Tuning a minibinder against a bacterial C_GCAxxG_C_C family protein

The target is a bacterial C_GCAxxG_C_C family protein.

Target sequence: MSFKDYLGIKDSLIPRLATGFGGGIGRKGSLCGAFTGSIMAIGMKIGRTDPKDKEAVAKVYGKCREFWDQFEKEFGSNVCYNITGFHLDNEEERQKWLASGGMEKCAAIVEKTAQMLCDFFNEIK

Starting minibinder: MIKSKLFREALEEASKESPEYYEIYQKIENGKDEELTKEQLELLADFFIDYFMPIYIIHAAINN

In silico complex, binder last:
Amino acid sequence: MSFKDYLGIKDSLIPRLATGFGGGIGRKGSLCGAFTGSIMAIGMKIGRTDPKDKEAVAKVYGKCREFWDQFEKEFGSNVCYNITGFHLDNEEERQKWLASGGMEKCAAIVEKTAQMLCDFFNEIK
Amino acid sequence: MIKSKLFREALEEASKESPEYYEIYQKIENGKDEELTKEQLELLADFFIDYFMPIYIIHAAINN
Repeated sequence: MSFKDYLGIKDSLIPRLATGFGGGIGRKGSLCGAFTGSIMAIGMKIGRTDPKDKEAVAKVYGKCREFWDQFEKEFGSNVCYNITGFHLDNEEERQKWLASGGMEKCAAIVEKTAQMLCDFFNEIK
Repeated sequence: MIKSKLFREALEEASKESPEYYEIYQKIENGKDEELTKEQLELLADFFIDYFMPIYIIHAAINN
């Protein structure tokens, strides 16, 4: 069983689209991967497929702003470097991040973010 | 110590196809996190950063 099968995705589109967001976009320390992954998930639920559908865009933007505010309220920032204090593309900084419990902190962020997304999507339905 | 249920599930699935992740997963499940080598910690960090954070949260949302 491949990692793709593990994710439950029928084709490779979602992993291919999402890969670049790791480590705050290519490990540059920008927007957190848990946050950008959530934005992509929102788009998959309610994103527009018709370029003339202005109501869908307004709804998606509104939901993205709501989730942005919720994420910042919960974690203080949605920027990887602001959350971690480390540039994860640098081996020495990545080792300090590991030694400081940074991976555990980020894992807790993913757990809470997944819960927030579940609640968020239940309100949309 | 890694307490995230989602992360442990993701790592468990990777361990079924990779001896390297199997060894890491076994140490974590047996409470032997401190026995992870530097190389094992780097593999775990790569898995977390490159796969778990940006991709796994989408999976959780889709299957909700």

All structures and binding effects described here are computed predictions, not laboratory measurements.

The first mutant is Glu13→His, in the binder's first helix, where the glutamate only grazes target Met1. Binding is predicted to stay about the same. The histidine rests against target Leu7 and Gly8, but these contacts apparently add little, and the starting design stays.

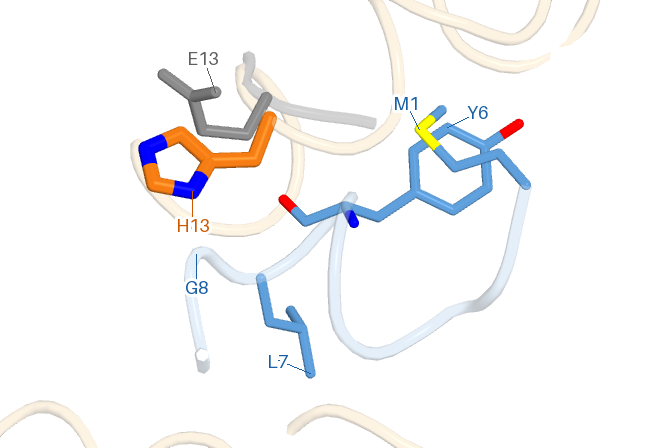
Glu13→His near target Met1, Leu7 and Gly8, with the old side chain gray, the new one orange and target residues blue. The close-ups each come from a single predicted structure, whose polar contacts are dashed; the description keeps to bonds found in a majority of the models.

Glu17→Asp shortens a first-helix side chain that touches target Ser2 and hydrogen-bonds to its backbone. The predicted effect is neutral. Aspartate loses the bond and only brushes the target's first three residues, suggesting that the bond is worth little. The change is not kept.

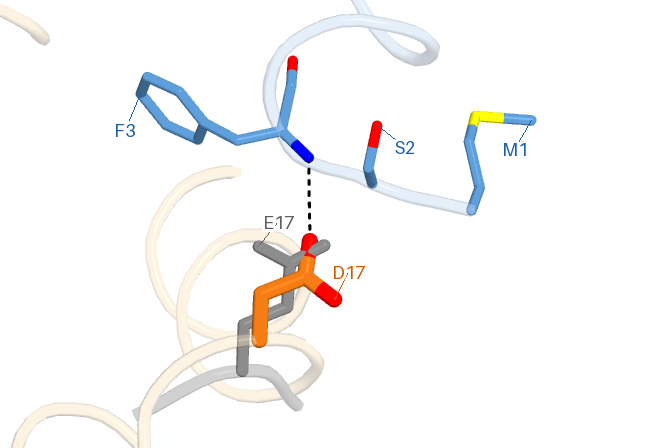
Glu17→Asp beside target Met1, Ser2 and Phe3.

Ile57→Phe enlarges a third-helix residue lying against target Ala34, Gly37, Thr113, Ala114 and Leu117. Modelled affinity seems about the same as that of the starting design. The ring picks up target Ser38 and Val110 but leaves Leu117, while binder Met53, Ile58 and Ala61 give up some packing. Gains and losses may cancel, and isoleucine stays.

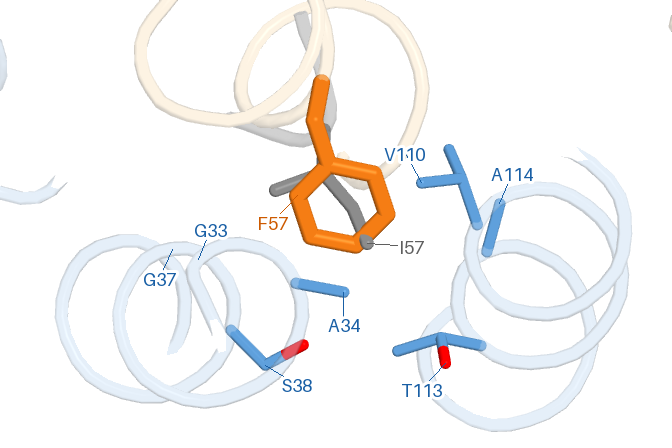
Ile57→Phe among target Ala34, Gly37, Ser38 and Val110.

Phe47→Tyr/Ile57→Pro alters that isoleucine along with a third-helix phenylalanine that touches target Phe3. Predicted affinity rises, making this the best design so far. Tyr47 has no lasting target contact, while Pro57 sits against target Ala34, Gly37 and Ser38. Binder Pro54 gains target Ala18 and Gly33, and binder Ile58 reaches target Met44. Proline often disrupts helices, but here its compact ring may help its neighbors settle onto the target. Neither change can be credited alone.

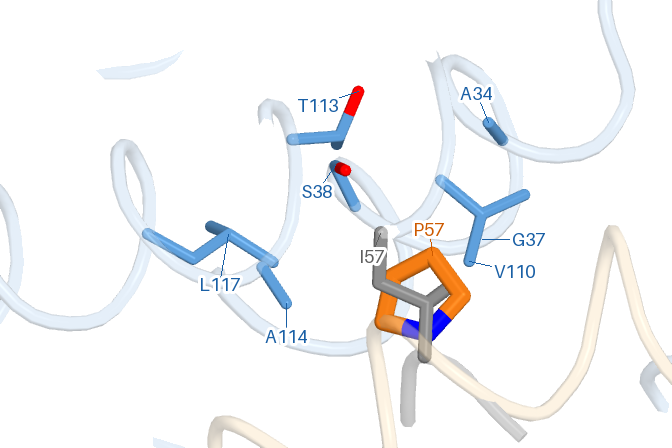
Ile57→Pro beside target Ala34, Gly37 and Ser38.

Ala60→Val enlarges a residue near the end of the third helix that touches target Ala114. This mutant is predicted to bind more tightly and becomes the best design so far. Valine keeps the same partner, and binder Tyr56 gains packing against target Val110 and Ala114, although hydrogen bonds near both ends of the binder disappear. The branched side chain probably covers the small target alanine more fully.

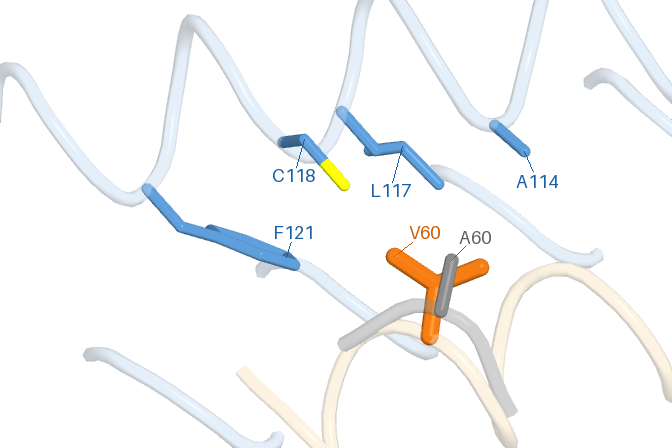
Ala60→Val near target Ala114, Leu117, Cys118 and Phe121.

Phe7→Tyr adds a hydroxyl to a first-helix ring that skims target Met103. With it in place, the binder is predicted to underperform the best design so far, so phenylalanine stays. Tyrosine actually makes fuller contact with that methionine, and the contacts do not explain the decline.

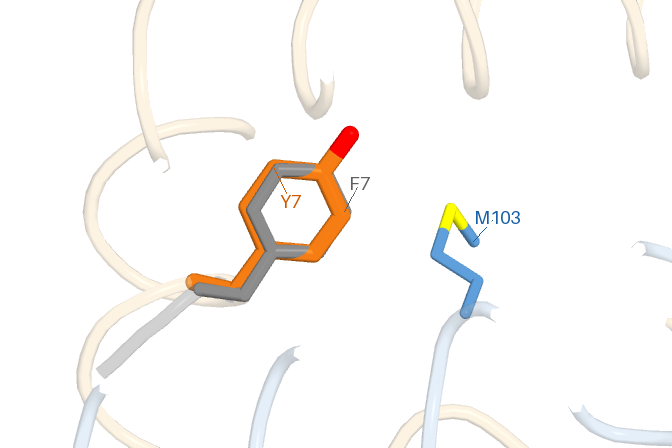
Phe7→Tyr next to target Met103.

Phe48→Tyr/Asn64→Ser changes two distant sites. In the third helix, Phe48 nestles among target Trp97, Met103, Cys106 and Ala107. At the binder's tip, Asn64 touches target Cys118 and Phe121 and bonds through its backbone to Lys45. Predicted binding deteriorates sharply, and the pair is dropped. Tyr48 hydrogen-bonds to the backbone of target Cys106 and Ala107 but leaves Trp97 and Met103. Ser64 adds a bond to target Lys45 but loses the asparagine's packing. The new bonds probably fail to repay the lost nonpolar contact, though either site could be responsible.

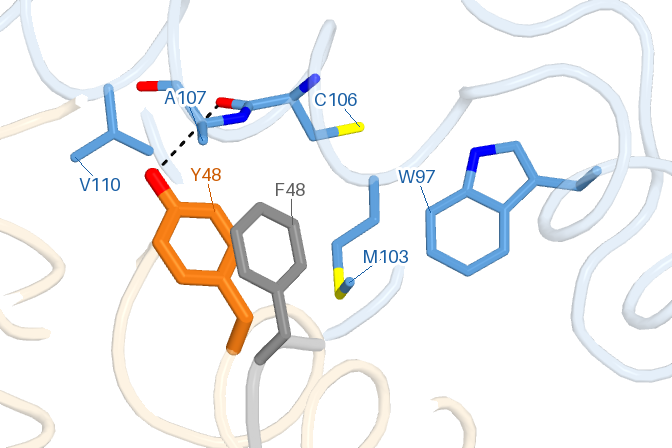
Phe48→Tyr among target Trp97, Met103, Cys106 and Ala107.

Pro54→Tyr/Ile55→Leu replaces neighbors in the third helix. The proline touches target Phe21, Gly22 and Gly33, and the isoleucine touches target Phe3 and Pro15. The computed effect on binding is neutral. Tyr54 trades target Phe21 for Ala18 and Thr19, while Leu55 makes only glancing contacts. The packing seems rearranged without being improved, and neither change is kept.

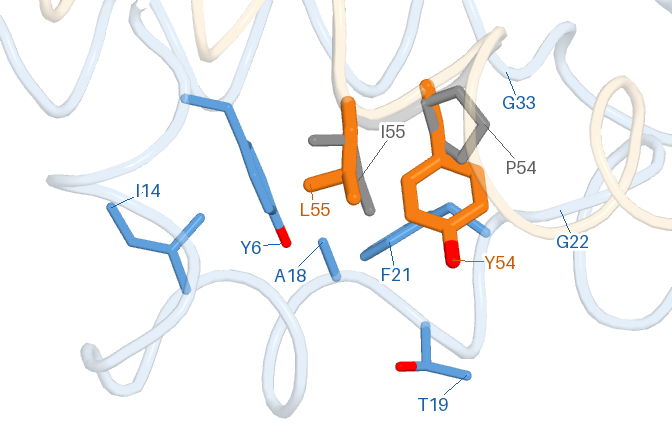
Pro54→Tyr/Ile55→Leu near target Ala18, Thr19, Phe21 and Gly33.

Met53→Glu puts an acid in the third helix where methionine lies against target Cys106 and Val110. Modelled affinity is higher than that of the best design so far, and the change is carried forward. Glutamate still touches target Val110 and now hydrogen-bonds to the backbone of Gly23 and Gly33. Glycines leave their backbone NH groups accessible, which probably gives the carboxylate partners that methionine cannot use well.

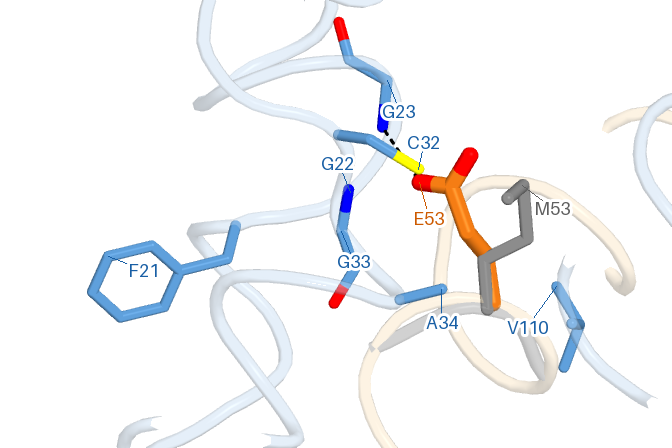
Met53→Glu beside target Gly23, Gly33 and Val110.

Tyr21→Leu/Glu42→Asp/Asp50→Glu/Ile55→Phe combines one second-helix change with three in the third helix. Tyr21 has no stable target contact. Glu42 forms a salt bridge with target Arg94 and a hydrogen bond with Gln95, but lies near the like-charged Glu91. Binder Asp50 pairs with target Arg27, and binder Ile55 touches target Phe3 and Pro15. Predicted affinity rises above that of the best design so far, and all four changes are kept.

Leu21 still makes no lasting contact, Asp42 keeps both favorable partners without crowding target Glu91, and binder Glu50 preserves its salt bridge. Phe55 lies against target Ile14 and Pro15. Reduced repulsion and a broader nonpolar side chain may both help, but their effects cannot be separated.

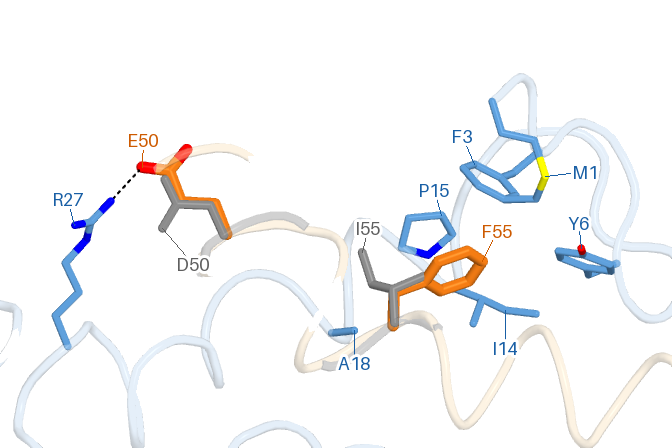
Ile55→Phe and Asp50→Glu with target Ile14, Pro15 and Arg27.

Asp46→Ile replaces a third-helix acid that also forms a salt bridge with target Arg27. This mutant is predicted to bind far more loosely and is discarded. Isoleucine leans on target Arg94, but the bridge is gone, as is the bond from binder Asp42 to target Gln95. This arginine-bearing patch probably needs the negative charge.

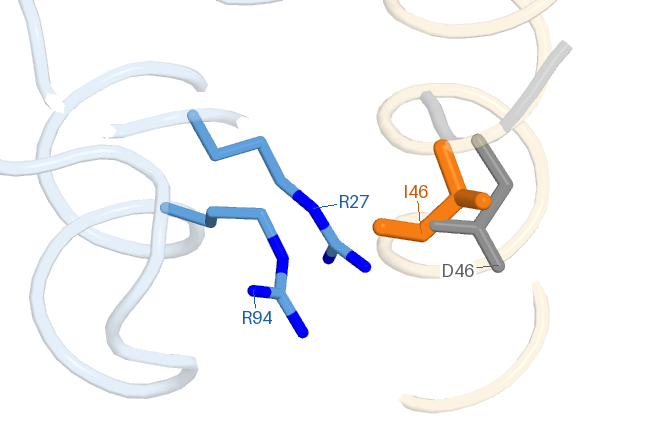
Asp46→Ile near target Arg27 and Arg94.

Lys3→His/Glu50→Gln/Ala61→Trp/Asn64→Asp spans the binder. Lys3, in the opening loop, touches target Glu104, and Glu50 pairs with target Arg27. At the far end, Ala61 meets target Leu117 and Phe121, while binder Asn64 touches target Cys118 and hydrogen-bonds to Asn122. With these changes, the binder is predicted to fall far short of the best design so far, and none is kept.

His3 adds a backbone hydrogen bond to target Glu104, but Gln50 loses the salt bridge, Trp61 exchanges target Leu117 for Met44 and Lys45, and binder Asp64 loses steady contact. Lost charge pairing, extra bulk and a loosened tip are all plausible causes.

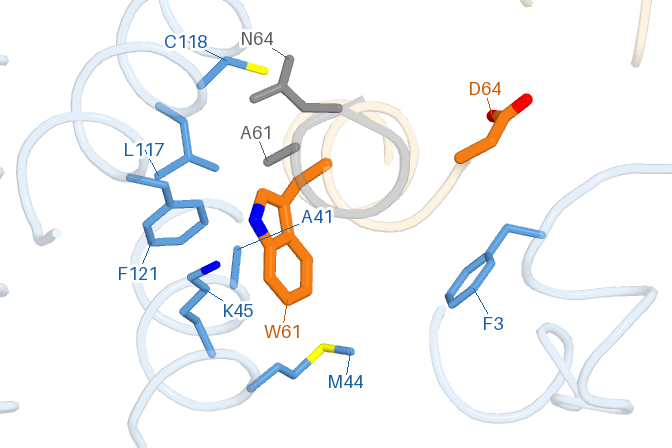
Ala61→Trp and Asn64→Asp near target Met44, Lys45, Cys118 and Phe121.

Tyr56→His swaps a third-helix ring that lightly touches target Val110. Predicted binding deteriorates greatly, so tyrosine stays. Histidine packs against that valine and hydrogen-bonds to target Tyr6. However, binder Pro54 loses target Ala18 and Gly33, and binder Leu6 loses its backbone bond to target Glu111. The tyrosine may matter indirectly, by helping to seat the binder.

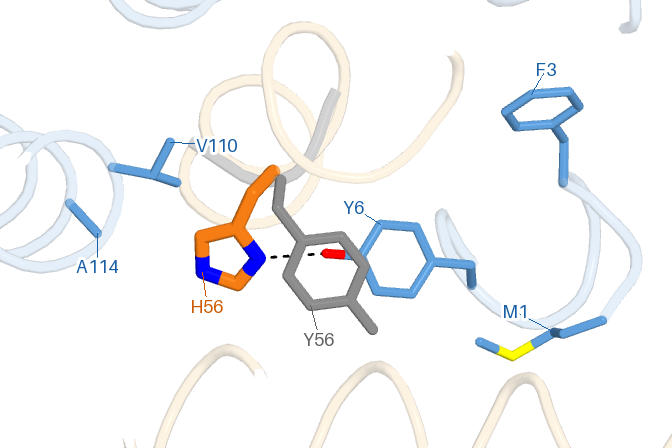
Tyr56→His with target Tyr6, Val110 and Ala114.

Leu6→Gln/Glu53→Asp/Phe55→Leu/Asn63→Gly alters the first and third helices. Leu6 touches target Glu111 and bonds to it through the backbone. Glu53 bonds to target Gly23 and touches Gly33 and Val110. Binder Phe55 covers target Ile14 and Pro15, and binder Asn63 has no regular partner. The predicted effect is strongly unfavorable, and the set is dropped.

Gln6 still bonds to target Glu111, Asp53 bonds to the backbone of target Gly23 and Ala34 but leaves Val110, and binder Leu55 adds target Leu7 and Ala18. Meanwhile, binder Asn64 loses target Cys118 and Asn122. Flexible glycine may fray the helix end, though any of the four changes could contribute.

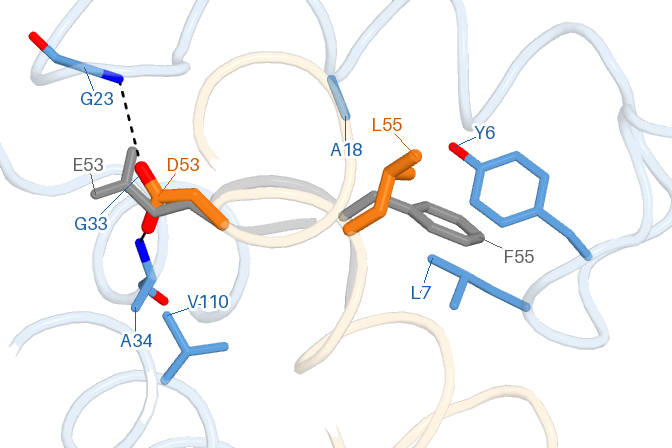
Glu53→Asp and Phe55→Leu near target Leu7, Ala18, Gly23 and Ala34.

Glu17→Lys/Leu44→Phe changes a first-helix acid, by now without a steady target partner, and a third-helix leucine resting on target Met103. Modelled affinity comes out much lower than that of the best design so far, and neither change is kept. Lys17 finds no partner either, and Phe44 still touches the methionine, but binder Ser4, Leu6 and Phe7 all lose contacts. The larger ring may displace the start of the binder, although the charge reversal cannot be ruled out.

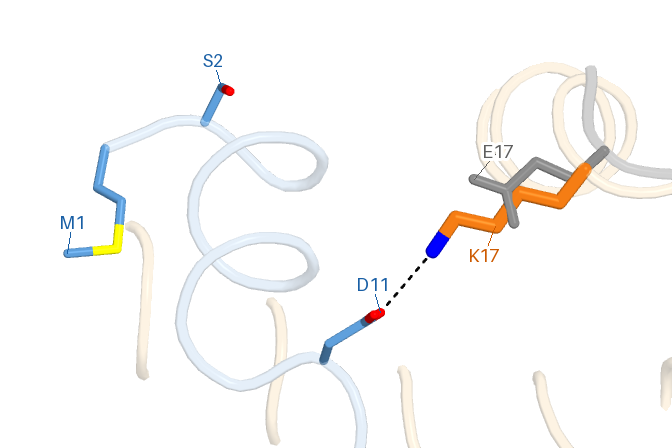
Glu17→Lys with target Met1, Ser2 and Asp11.

Lys5→Asn replaces a first-helix residue that just brushes target Glu111. Predicted affinity stays about level with that of the best design so far. Asn5 bonds to that glutamate through its backbone, apparently to little effect, and lysine stays.

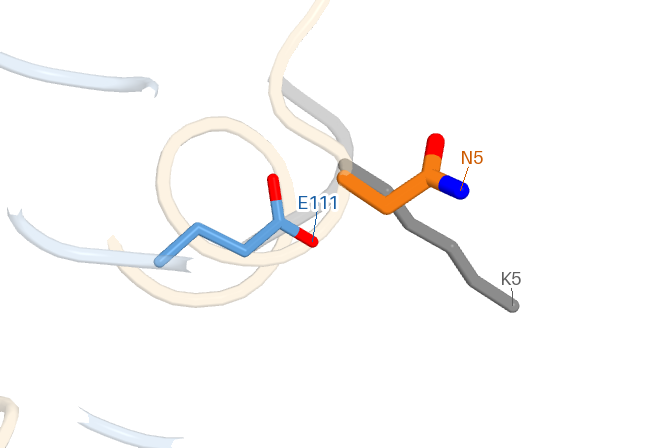
Lys5→Asn beside target Glu111.

The best design overall carries Tyr21→Leu/Glu42→Asp/Phe47→Tyr/Asp50→Glu/Met53→Glu/Ile55→Phe/Ile57→Pro/Ala60→Val. It is predicted to bind far better than the starting design, with a confidently modelled interface.

Final sequence: MIKSKLFREALEEASKESPELYEIYQKIENGKDEELTKEQLDLLADYFIEYFEPFYPIHVAINN

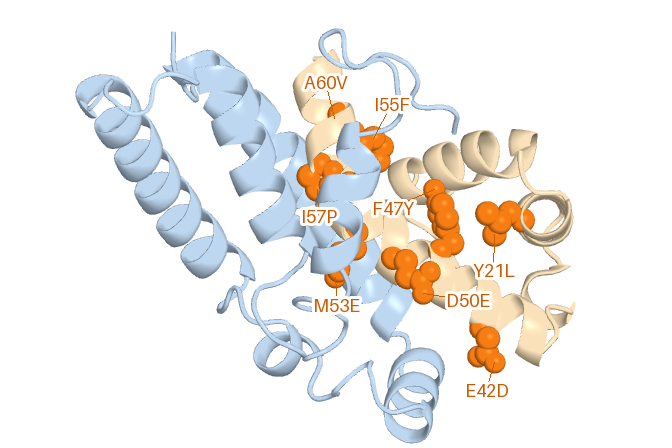
The final complex, with the target pale blue, the binder pale orange and side chains that differ from the start as orange spheres.

The predictions favor an interface carried mainly by the binder's third helix, with a largely nonpolar face. That means Phe48 against target Trp97 and Met103, valine at binder position 60 over target Ala114, and binder Ile49 and Ile58, which pack broadly but were never varied. Compact Pro57 and aromatic Phe55 also fit, although both arrived with other changes.

The favored polar contacts come from binder acids: Glu53 at the backbone around target Gly23, Asp46 and Glu50 at target Arg27, and the short Asp42 at target Arg94, clear of target Glu91. Single changes support Glu53 and Asp46 most directly.

The predictions argue against a nonpolar residue at binder position 46, tyrosine at 7 and histidine in place of Tyr56. Less certainly, since the changes came in groups, they discourage a hydroxyl at 48, losing the charge at 50, extra bulk at 44 or 61, and disturbing the last two residues. An added hydrogen bond is no guarantee of better predicted binding, especially when existing packing is lost along the way.